# Mutating a nanobody against an AlpA family regulator

The target was an AlpA family transcriptional regulator from Sphingomonadales, or possibly one domain of it.

Target sequence: MSTASTPAPGRLLKMKDVERETSLHRATIYRRIAADEFPRPRPIGGGRVAWLESDIEAWKADVLANAN

Starting nanobody: EVQLVESGGGLVQPGGSLRLSCAASGRPLYLSSMAWYRQAPGKGRELVAGISMSGKTEYADSVKGRFTISRDNAKNTLYLQMNSLRPEDTAVYYCVAARLGVGTRKLGDESGFDYWGQGTLVTVSS

A model of the two together, with the target as the first chain:
Amino acid sequence: MSTASTPAPGRLLKMKDVERETSLHRATIYRRIAADEFPRPRPIGGGRVAWLESDIEAWKADVLANAN
Amino acid sequence: EVQLVESGGGLVQPGGSLRLSCAASGRPLYLSSMAWYRQAPGKGRELVAGISMSGKTEYADSVKGRFTISRDNAKNTLYLQMNSLRPEDTAVYYCVAARLGVGTRKLGDESGFDYWGQGTLVTVSS
């Protein structure tokens, strides 16, 4: 495929894992999701959601690449 | 590193159609608000169409009903379907993407897009 590959998804992360990985409080995470400023979680059945680890890692890389 | 490469431009008669493609690399495109901007000769850049991370779309009034923005996550590719083309659509078309931490500021605010492709020329003339 001539397009760049996407990363493997990694683990499925719950909100507590995402708070730990990002050092953001859940209220901030929800606010940023509503503003399209943070990766959205995926539905995983039973009304539950989770984040792909690879999406959280992309967020980290973007933050570090653009830090002042 | 995010890279964006446009293709699909060319010469077309008024009333014709073109489909622009933007191959994204370095990040899944659904993790960025993305848009098509255009710059006609002697004019500034303007928003044509945008799509948010959640998939919500926005269009310039001049293209509503004629252009459609879409994305294919499996191919990591953004598209612009352009129908009923007019001479005033002649421009260089740019694929653009925002950083993850830059949210839903107006998609028409070009300062919110940090990644720009090199552009593809669309010429509409008889």
């Amino acid at each position: 495929m001539s397009t760049a590959s996407t990363p493997a998804p990694g683990r499925l992360l719950k909100m507590k894992d995402v708070e730990r990985e990002t050092s953001l409080h859940r209220a901030t995470i929800y606010r940023r999701i509503a503003a399209d400023e943070f990766p959205r979680p995926r539905p995983i059945g039973g009304g539950r959601v989770a984040w792909l680890e690879s999406d959280i890692e992309a967020w980290k890389a973007d933050v570090l690449a653009n830090a002042n | 590193e995010v890279q964006l490469v446009e293709s699909g431009g060319g010469l077309v008669q008024p009333g014709g159609s073109l489909r622009l493609s933007c191959a994204a690399s370095g990040r899944p495109l659904y993790l960025s608000s993305m848009a098509w901007y255009r710059q006609a000769p002697g004019k500034g850049r303007e928003l044509v169409a945008g799509i948010s991370m959640s998939g919500k779309t926005e269009y310039a009034d001049s293209v509503k009903g004629r252009f459609t923005i879409s994305r294919d996550n499996a191919k990591n590719t953004l598209y612009l379907q352009m129908n009923s083309l007019r001479p005033e659509d002649t421009a260089v078309y740019y694929c653009v993407a925002a950083r993850l931490g830059v949210g839903t500021r107006k998609l028409g605010d070009e300062s919110g897009f940090d990644y720009w492709g090199q552009g593809t020329l669309v010429t509409v003339s008889s």

The site combined the target's A35–R42 stretch with a helix carrying D55, A58, W59, D62 and N66, placing acidic groups beside nonpolar ones. Its N-terminal segment lay at the edge. Both chains are numbered sequentially, without an antibody scheme, and residues below belong to the nanobody unless assigned to the target. Every structure, gain, loss and neutral result was estimated by computation, not measured. Each mutant was made from and compared with the current lead, initially the starting nanobody.

## Y30R/E58L/R99K

Y30 in CDR1 hydrogen-bonded to target R42 and D55, R99 in CDR3 rested against target N66, and E58 in CDR2 had no lasting contact. Predicted binding hardly changed, so the lead stayed. The pose shifted, and K99 hydrogen-bonded to target N66. R30 formed a salt bridge with target D55, perhaps offset by repulsion from target R42.

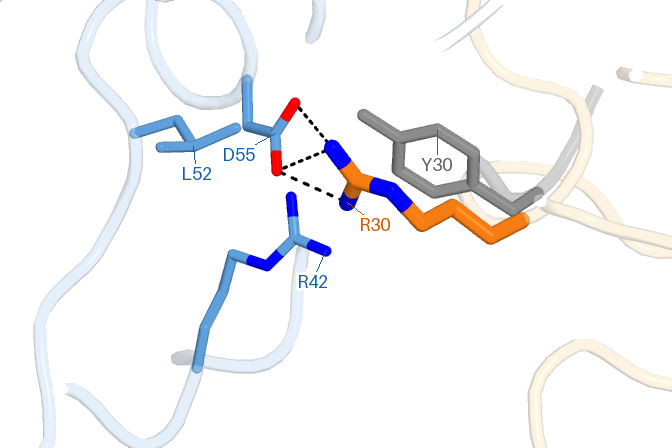
Y30R near target R42 and D55, with the old side chain gray, the new one orange and target residues blue. The close-ups each come from a single predicted structure, whose polar contacts are dashed; the text goes by what most predictions agree on, which may be fewer bonds.

## S52E/M53E/V102Y

In CDR2, S52 hydrogen-bonded to target D36 and M53 lay against it; V102 in CDR3 grazed target D36 and E37. The mutant was discarded with a large predicted loss. No reliable pose emerged, possibly because two new carboxylates faced an acidic loop.

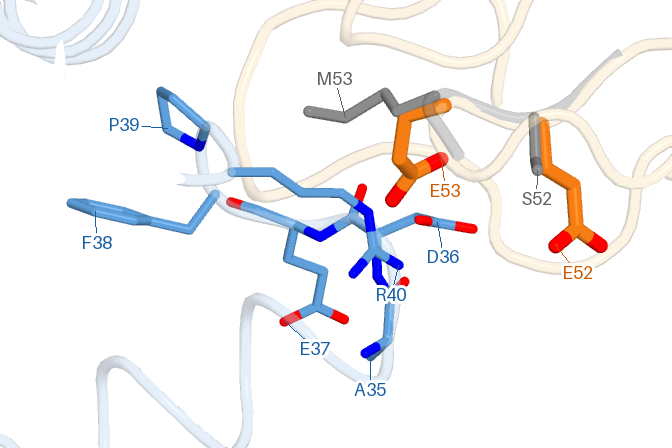
S52E and M53E overlaid on the earlier pose, near target D36 and E37.

## T104I/G112D/F113I

Of these CDR3 residues, only T104 engaged the target, hydrogen-bonding to its A35 backbone and touching its D36. The mutations were predicted to be neutral and were not kept. Those contacts disappeared, but M53 reached target E37 and F38, which may have compensated.

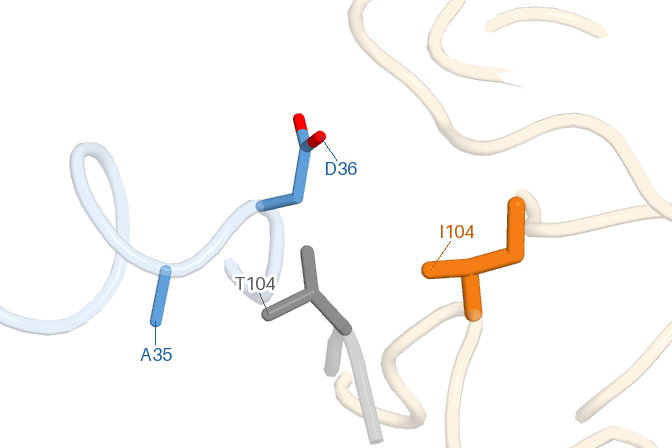
T104I beside target A35 and D36.

## R27S/Y115F

R27 in CDR1 formed a salt bridge with target D62, while Y115 in CDR3 brushed target D62 and N66. Predicted binding was far weaker, and the pair was dropped. The pose became uncertain. Losing the salt bridge is a plausible cause, although neither mutation was tested alone.

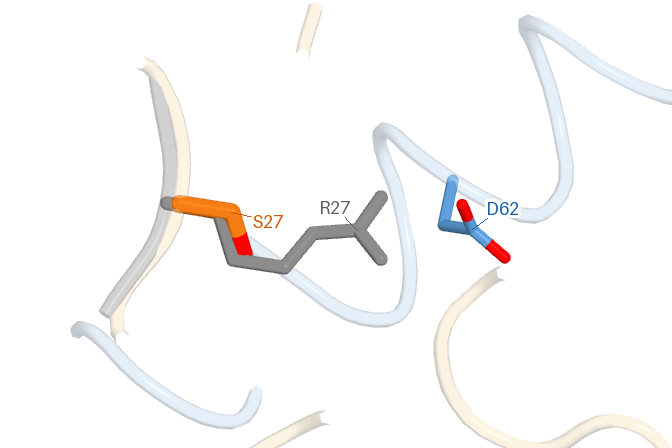
R27S overlaid on the earlier pose, near target D62.

## Y30N/Y115N

Asparagine replaced Y30, partner of target R42 and D55, and Y115, which lightly touched the target helix. A large predicted loss ruled this mutant out. It had no dependable pose; the shorter side chains may have failed to reach the tyrosines' partners.

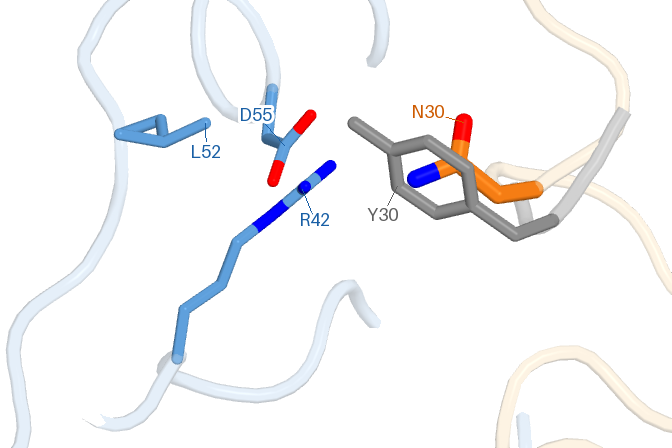
Y30N near target R42, L52 and D55.

## L100I

L100 in CDR3 sat against target A58, W59 and D62, its backbone hydrogen-bonded to the last. The mutation was predicted to boost binding, and this mutant became the current lead. I100 kept those contacts and added target P39, suggesting that branching nearer the backbone fitted this nonpolar patch better. Elsewhere, M53 reached target F38, and R99 and Y115 engaged target D62.

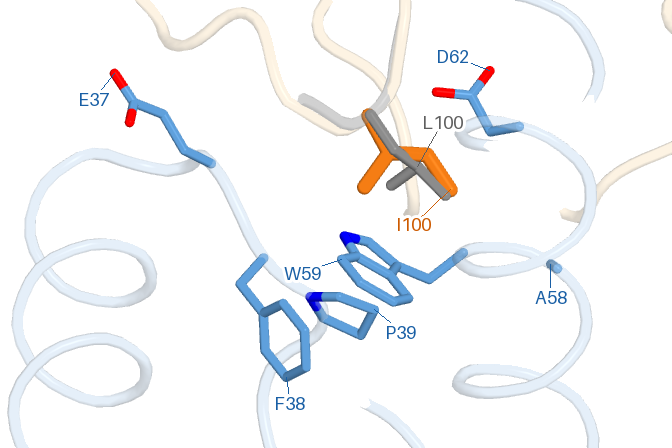
L100I among target P39, A58, W59 and D62.

## I100T

Threonine replaced the isoleucine spanning target P39, A58, W59 and D62. Predicted binding was weaker, so I100 remained. T100 added a hydrogen bond to target D62 but lost target A58. Both side chains are β-branched, so nonpolar bulk probably mattered as well as shape.

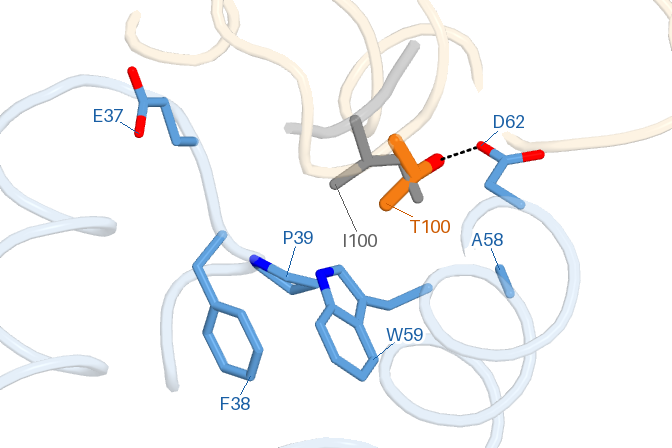
I100T among target P39, A58, W59 and D62.

## R99Y

R99 lay along target D62 and N66. Tyrosine left predicted binding essentially level and was not adopted. Y99 covered both residues and target A65, suggesting that packing could serve here without a positive charge.

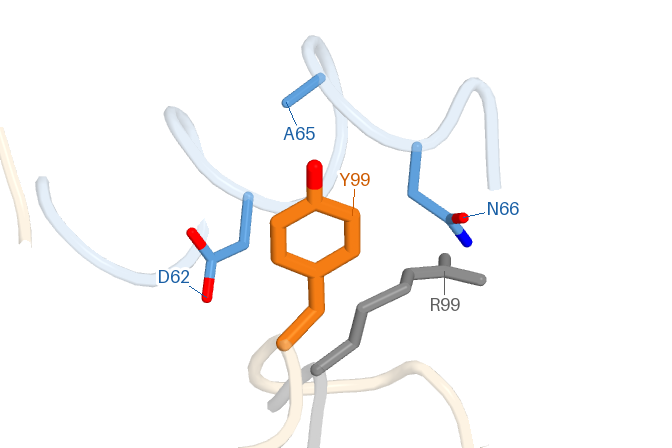
R99Y beside target D62, A65 and N66.

## R27Y/P28T/I100L

This mutant altered the R27 salt bridge to target D62, the P28 contact with target P7, and I100 on the nonpolar patch. It was predicted to diminish binding sharply and was rejected. No pose could be trusted. Leucine had already proved less favorable at 100, and the CDR1 mutations probably added to the cost.

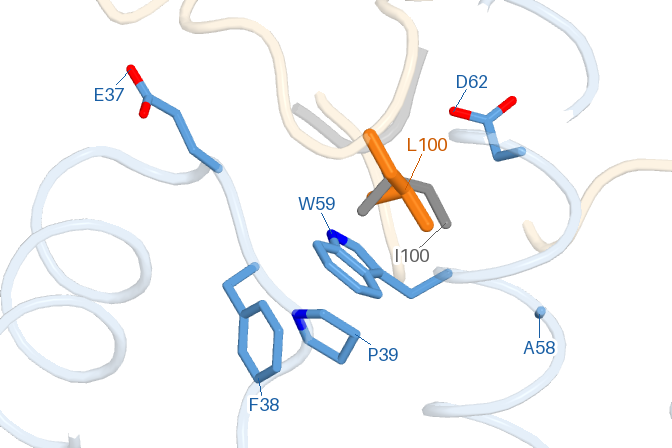
I100L near target P39, A58 and W59.

## G101N/G112S

In CDR3, G101 skimmed target E37 and D62, and G112 had no regular partner. A predicted gain made this mutant the current lead. N101 met target V63 and hydrogen-bonded to target N66, I100 reached target F38, and G26 formed a backbone hydrogen bond with target S5. Since S112 remained unengaged, N101 is the likelier contributor, but its effect was not isolated.

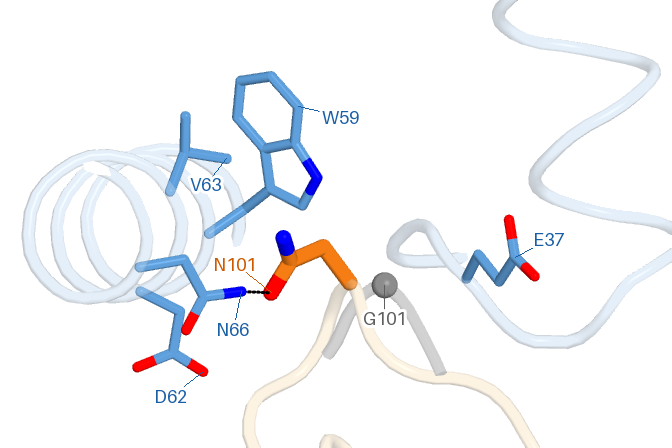
G101N beside target D62, V63 and N66.

## S52R/R99G/G103A

R99 now touched target D62 and A65 and hydrogen-bonded to target N66, while S52 and G103 only grazed the region around target D36. Predicted binding was much weaker, and the lead stood. G99 scarcely reached the helix, N101 traded its hydrogen bond to target N66 for bonds to target D62, and R52 and A103 added little. Glycine may have both removed packing and loosened CDR3.

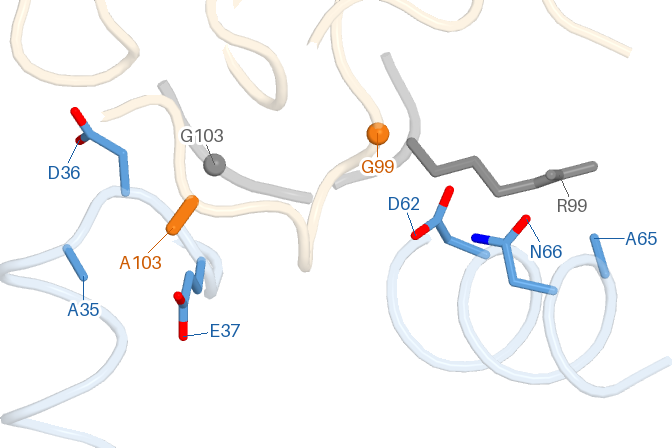
R99G and G103A with target A35–E37, D62, A65 and N66.

## R99G/I100P/N101G

These consecutive residues covered target F38, P39 and much of the helix from A58 to N66. Replacing them brought a large predicted loss, and none of the mutations was kept. The mutant could not be placed reliably. The glycines removed side chains and proline restricted the backbone, probably dismantling this contact surface.

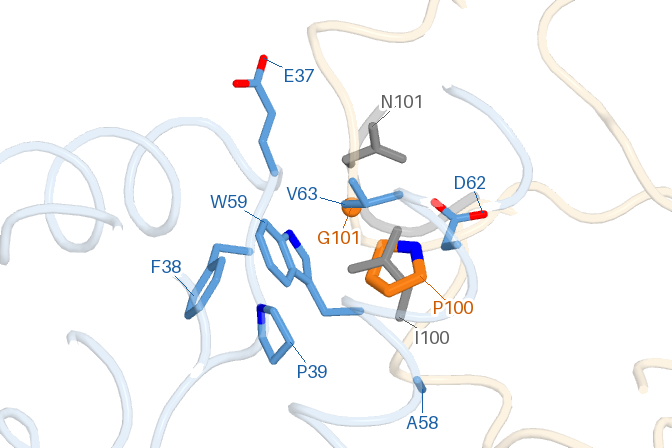
I100P and N101G near target W59, D62 and V63.

## I100L/T104I

I100 occupied the nonpolar patch, whereas T104 no longer held a lasting contact. The pair was predicted to diminish binding greatly and was set aside. No convincing pose remained. A poorer leucine fit may have contributed, but the contacts do not explain so large a loss, as an earlier mutant had tolerated L100 with I104.

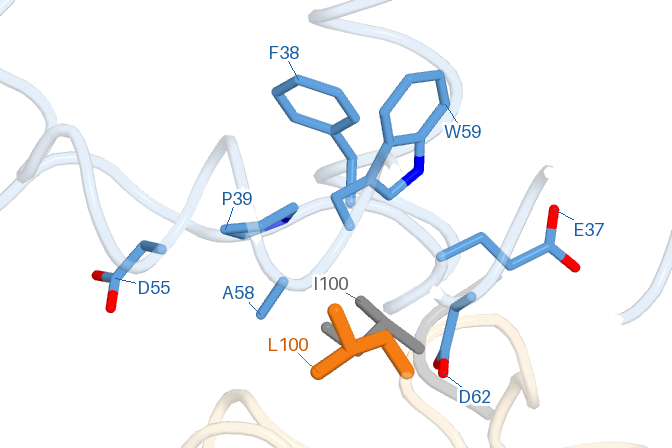
I100L among target F38, P39, A58 and W59.

## G26A/R99Y/I100A

G26 bonded to the backbone of target S5, R99 lay along the helix, and I100 covered the nonpolar patch. Predicted binding was weaker, leaving the lead in place. A26 lost the bond, Y99 retained helix packing, and A100 lost target F38, P39 and A58, again suggesting a need for bulk at 100.

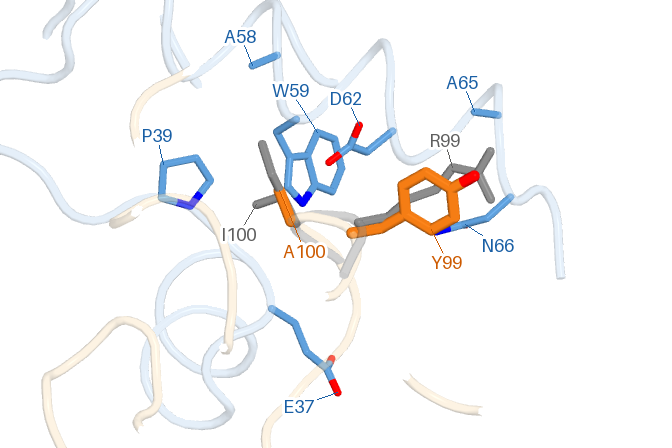
I100A and R99Y near target P39, W59, D62 and N66.

## L29V

L29 in CDR1 had no persistent target contact. Valine made no appreciable difference to predicted binding, and the lead was unchanged. V29 also stayed out of the interface, which probably explains the tolerance.

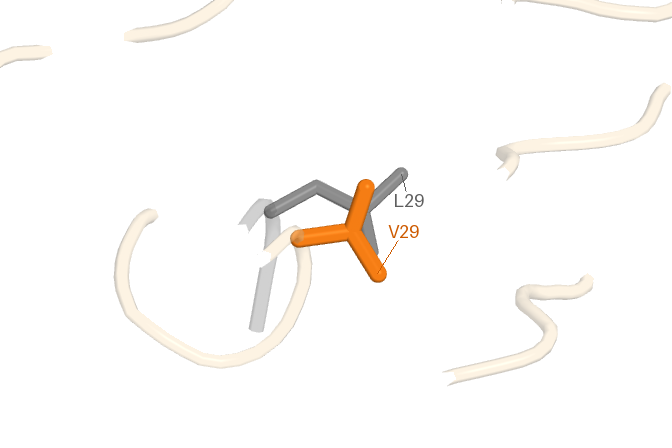
L29V, with no target residue close enough to draw.

## L31D/T104P

L31 in CDR1 pressed against target P39 and D55; T104 was unengaged. The predicted loss was large, and both mutations were dropped. The pose was unresolved. Aspartate would put negative charge beside target D55, although proline could also have distorted CDR3.

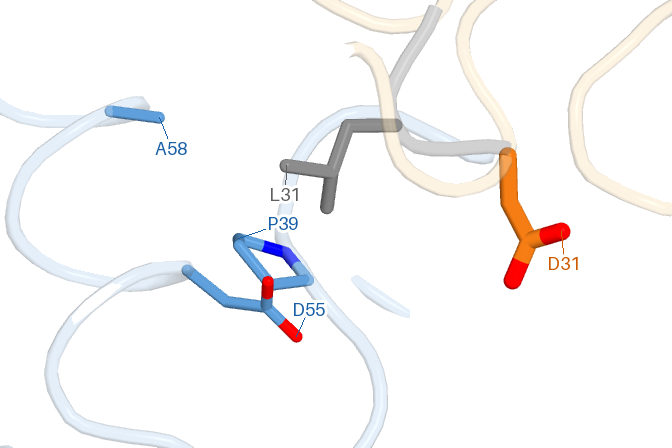
L31D overlaid on the earlier pose, near target P39, D55 and A58.

## T104G

T104, still without a stable partner, was changed alone. Predicted binding held steady, and the lead stayed. G104 brushed target A35–E37 while I100 lost its packing against target D62, apparently with little net effect.

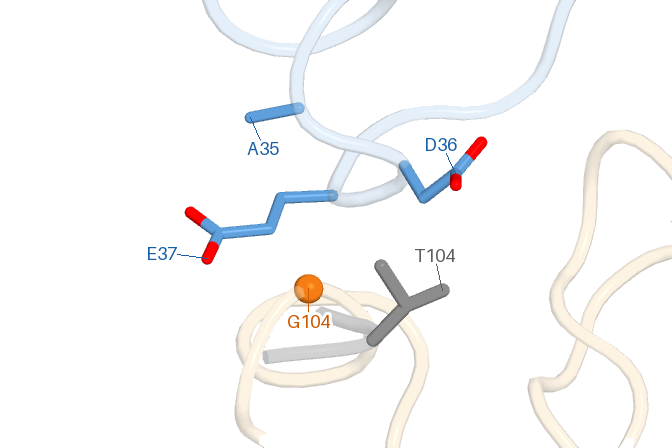
T104G near target A35, D36 and E37.

## L29V/A98R/T104G

Two previously tested mutations were combined with A98R in CDR3; none of the original residues held a lasting target contact. Predicted binding was stronger, and the mutant became the current lead. V29 and R98 stayed out of the interface, G104 only brushed it, and Y115 lost its hydrogen bond to target D62, so the contacts do not explain the gain. The neutral single mutants point to A98R or the combination, perhaps through loop shape or longer-range attraction to the acidic site.

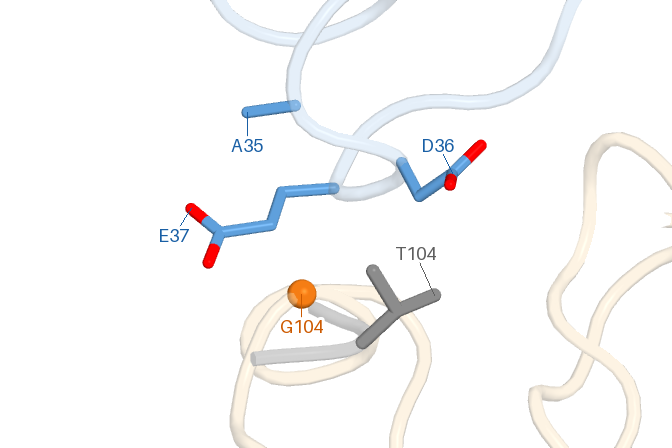
T104G in the triple mutant, near target A35, D36 and E37.

## M53Y

M53 rested against target D36. Tyrosine was predicted to diminish binding severely, so methionine stayed. No credible pose was found; a rigid ring may not have fitted where a flexible chain did.

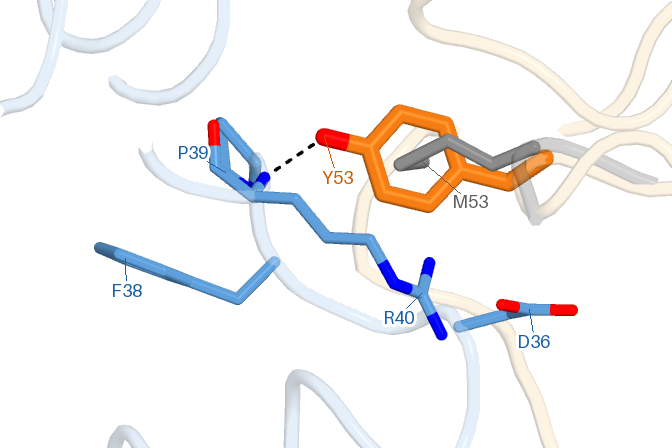
M53Y near target D36, F38, P39 and R40.

## The resulting nanobody and what the target favors

The best design carried L29V/A98R/I100 in place of the original L29, A98 and L100, together with G101N/T104G/G112S. Its predicted binding was far stronger than that of the starting nanobody, with moderate confidence in the modelled interface.

Final sequence: EVQLVESGGGLVQPGGSLRLSCAASGRPVYLSSMAWYRQAPGKGRELVAGISMSGKTEYADSVKGRFTISRDNAKNTLYLQMNSLRPEDTAVYYCVARRINVGGRKLGDESSFDYWGQGTLVTVSS

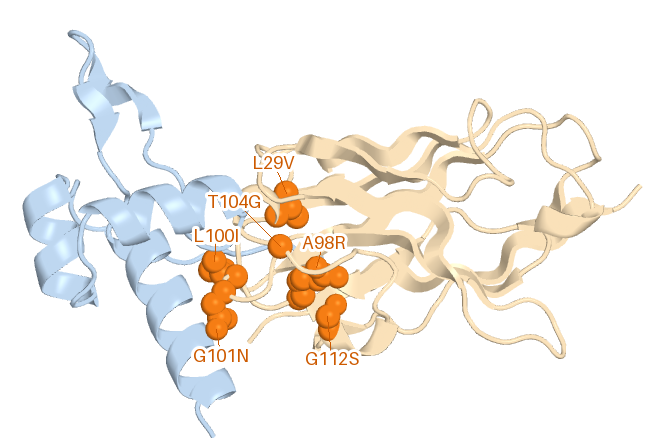
The final complex, with the target pale blue, the nanobody pale orange and mutated side chains as orange spheres.

The predictions favor a nonpolar anchor bordered by polar partners. In CDR3, isoleucine at 100 suited target F38, P39, A58 and W59 better than leucine or threonine. Its favored neighbors were a long or aromatic side chain at 99, lying along the helix, and asparagine at 101, bonding to target N66. In CDR1, the predictions support keeping R27 for target D62, a long hydrogen-bonding residue such as Y30 for target D55, and nonpolar L31 for target P39. In CDR2, they support small, polar S52 and flexible M53 beside target D36.

They argue against tyrosine at 53 and a smaller side chain at 100. Less directly, because the evidence came from combined mutations, they also disfavor new acidic residues facing target D36 or D55, removal of R27, glycine at 99 and proline at 100.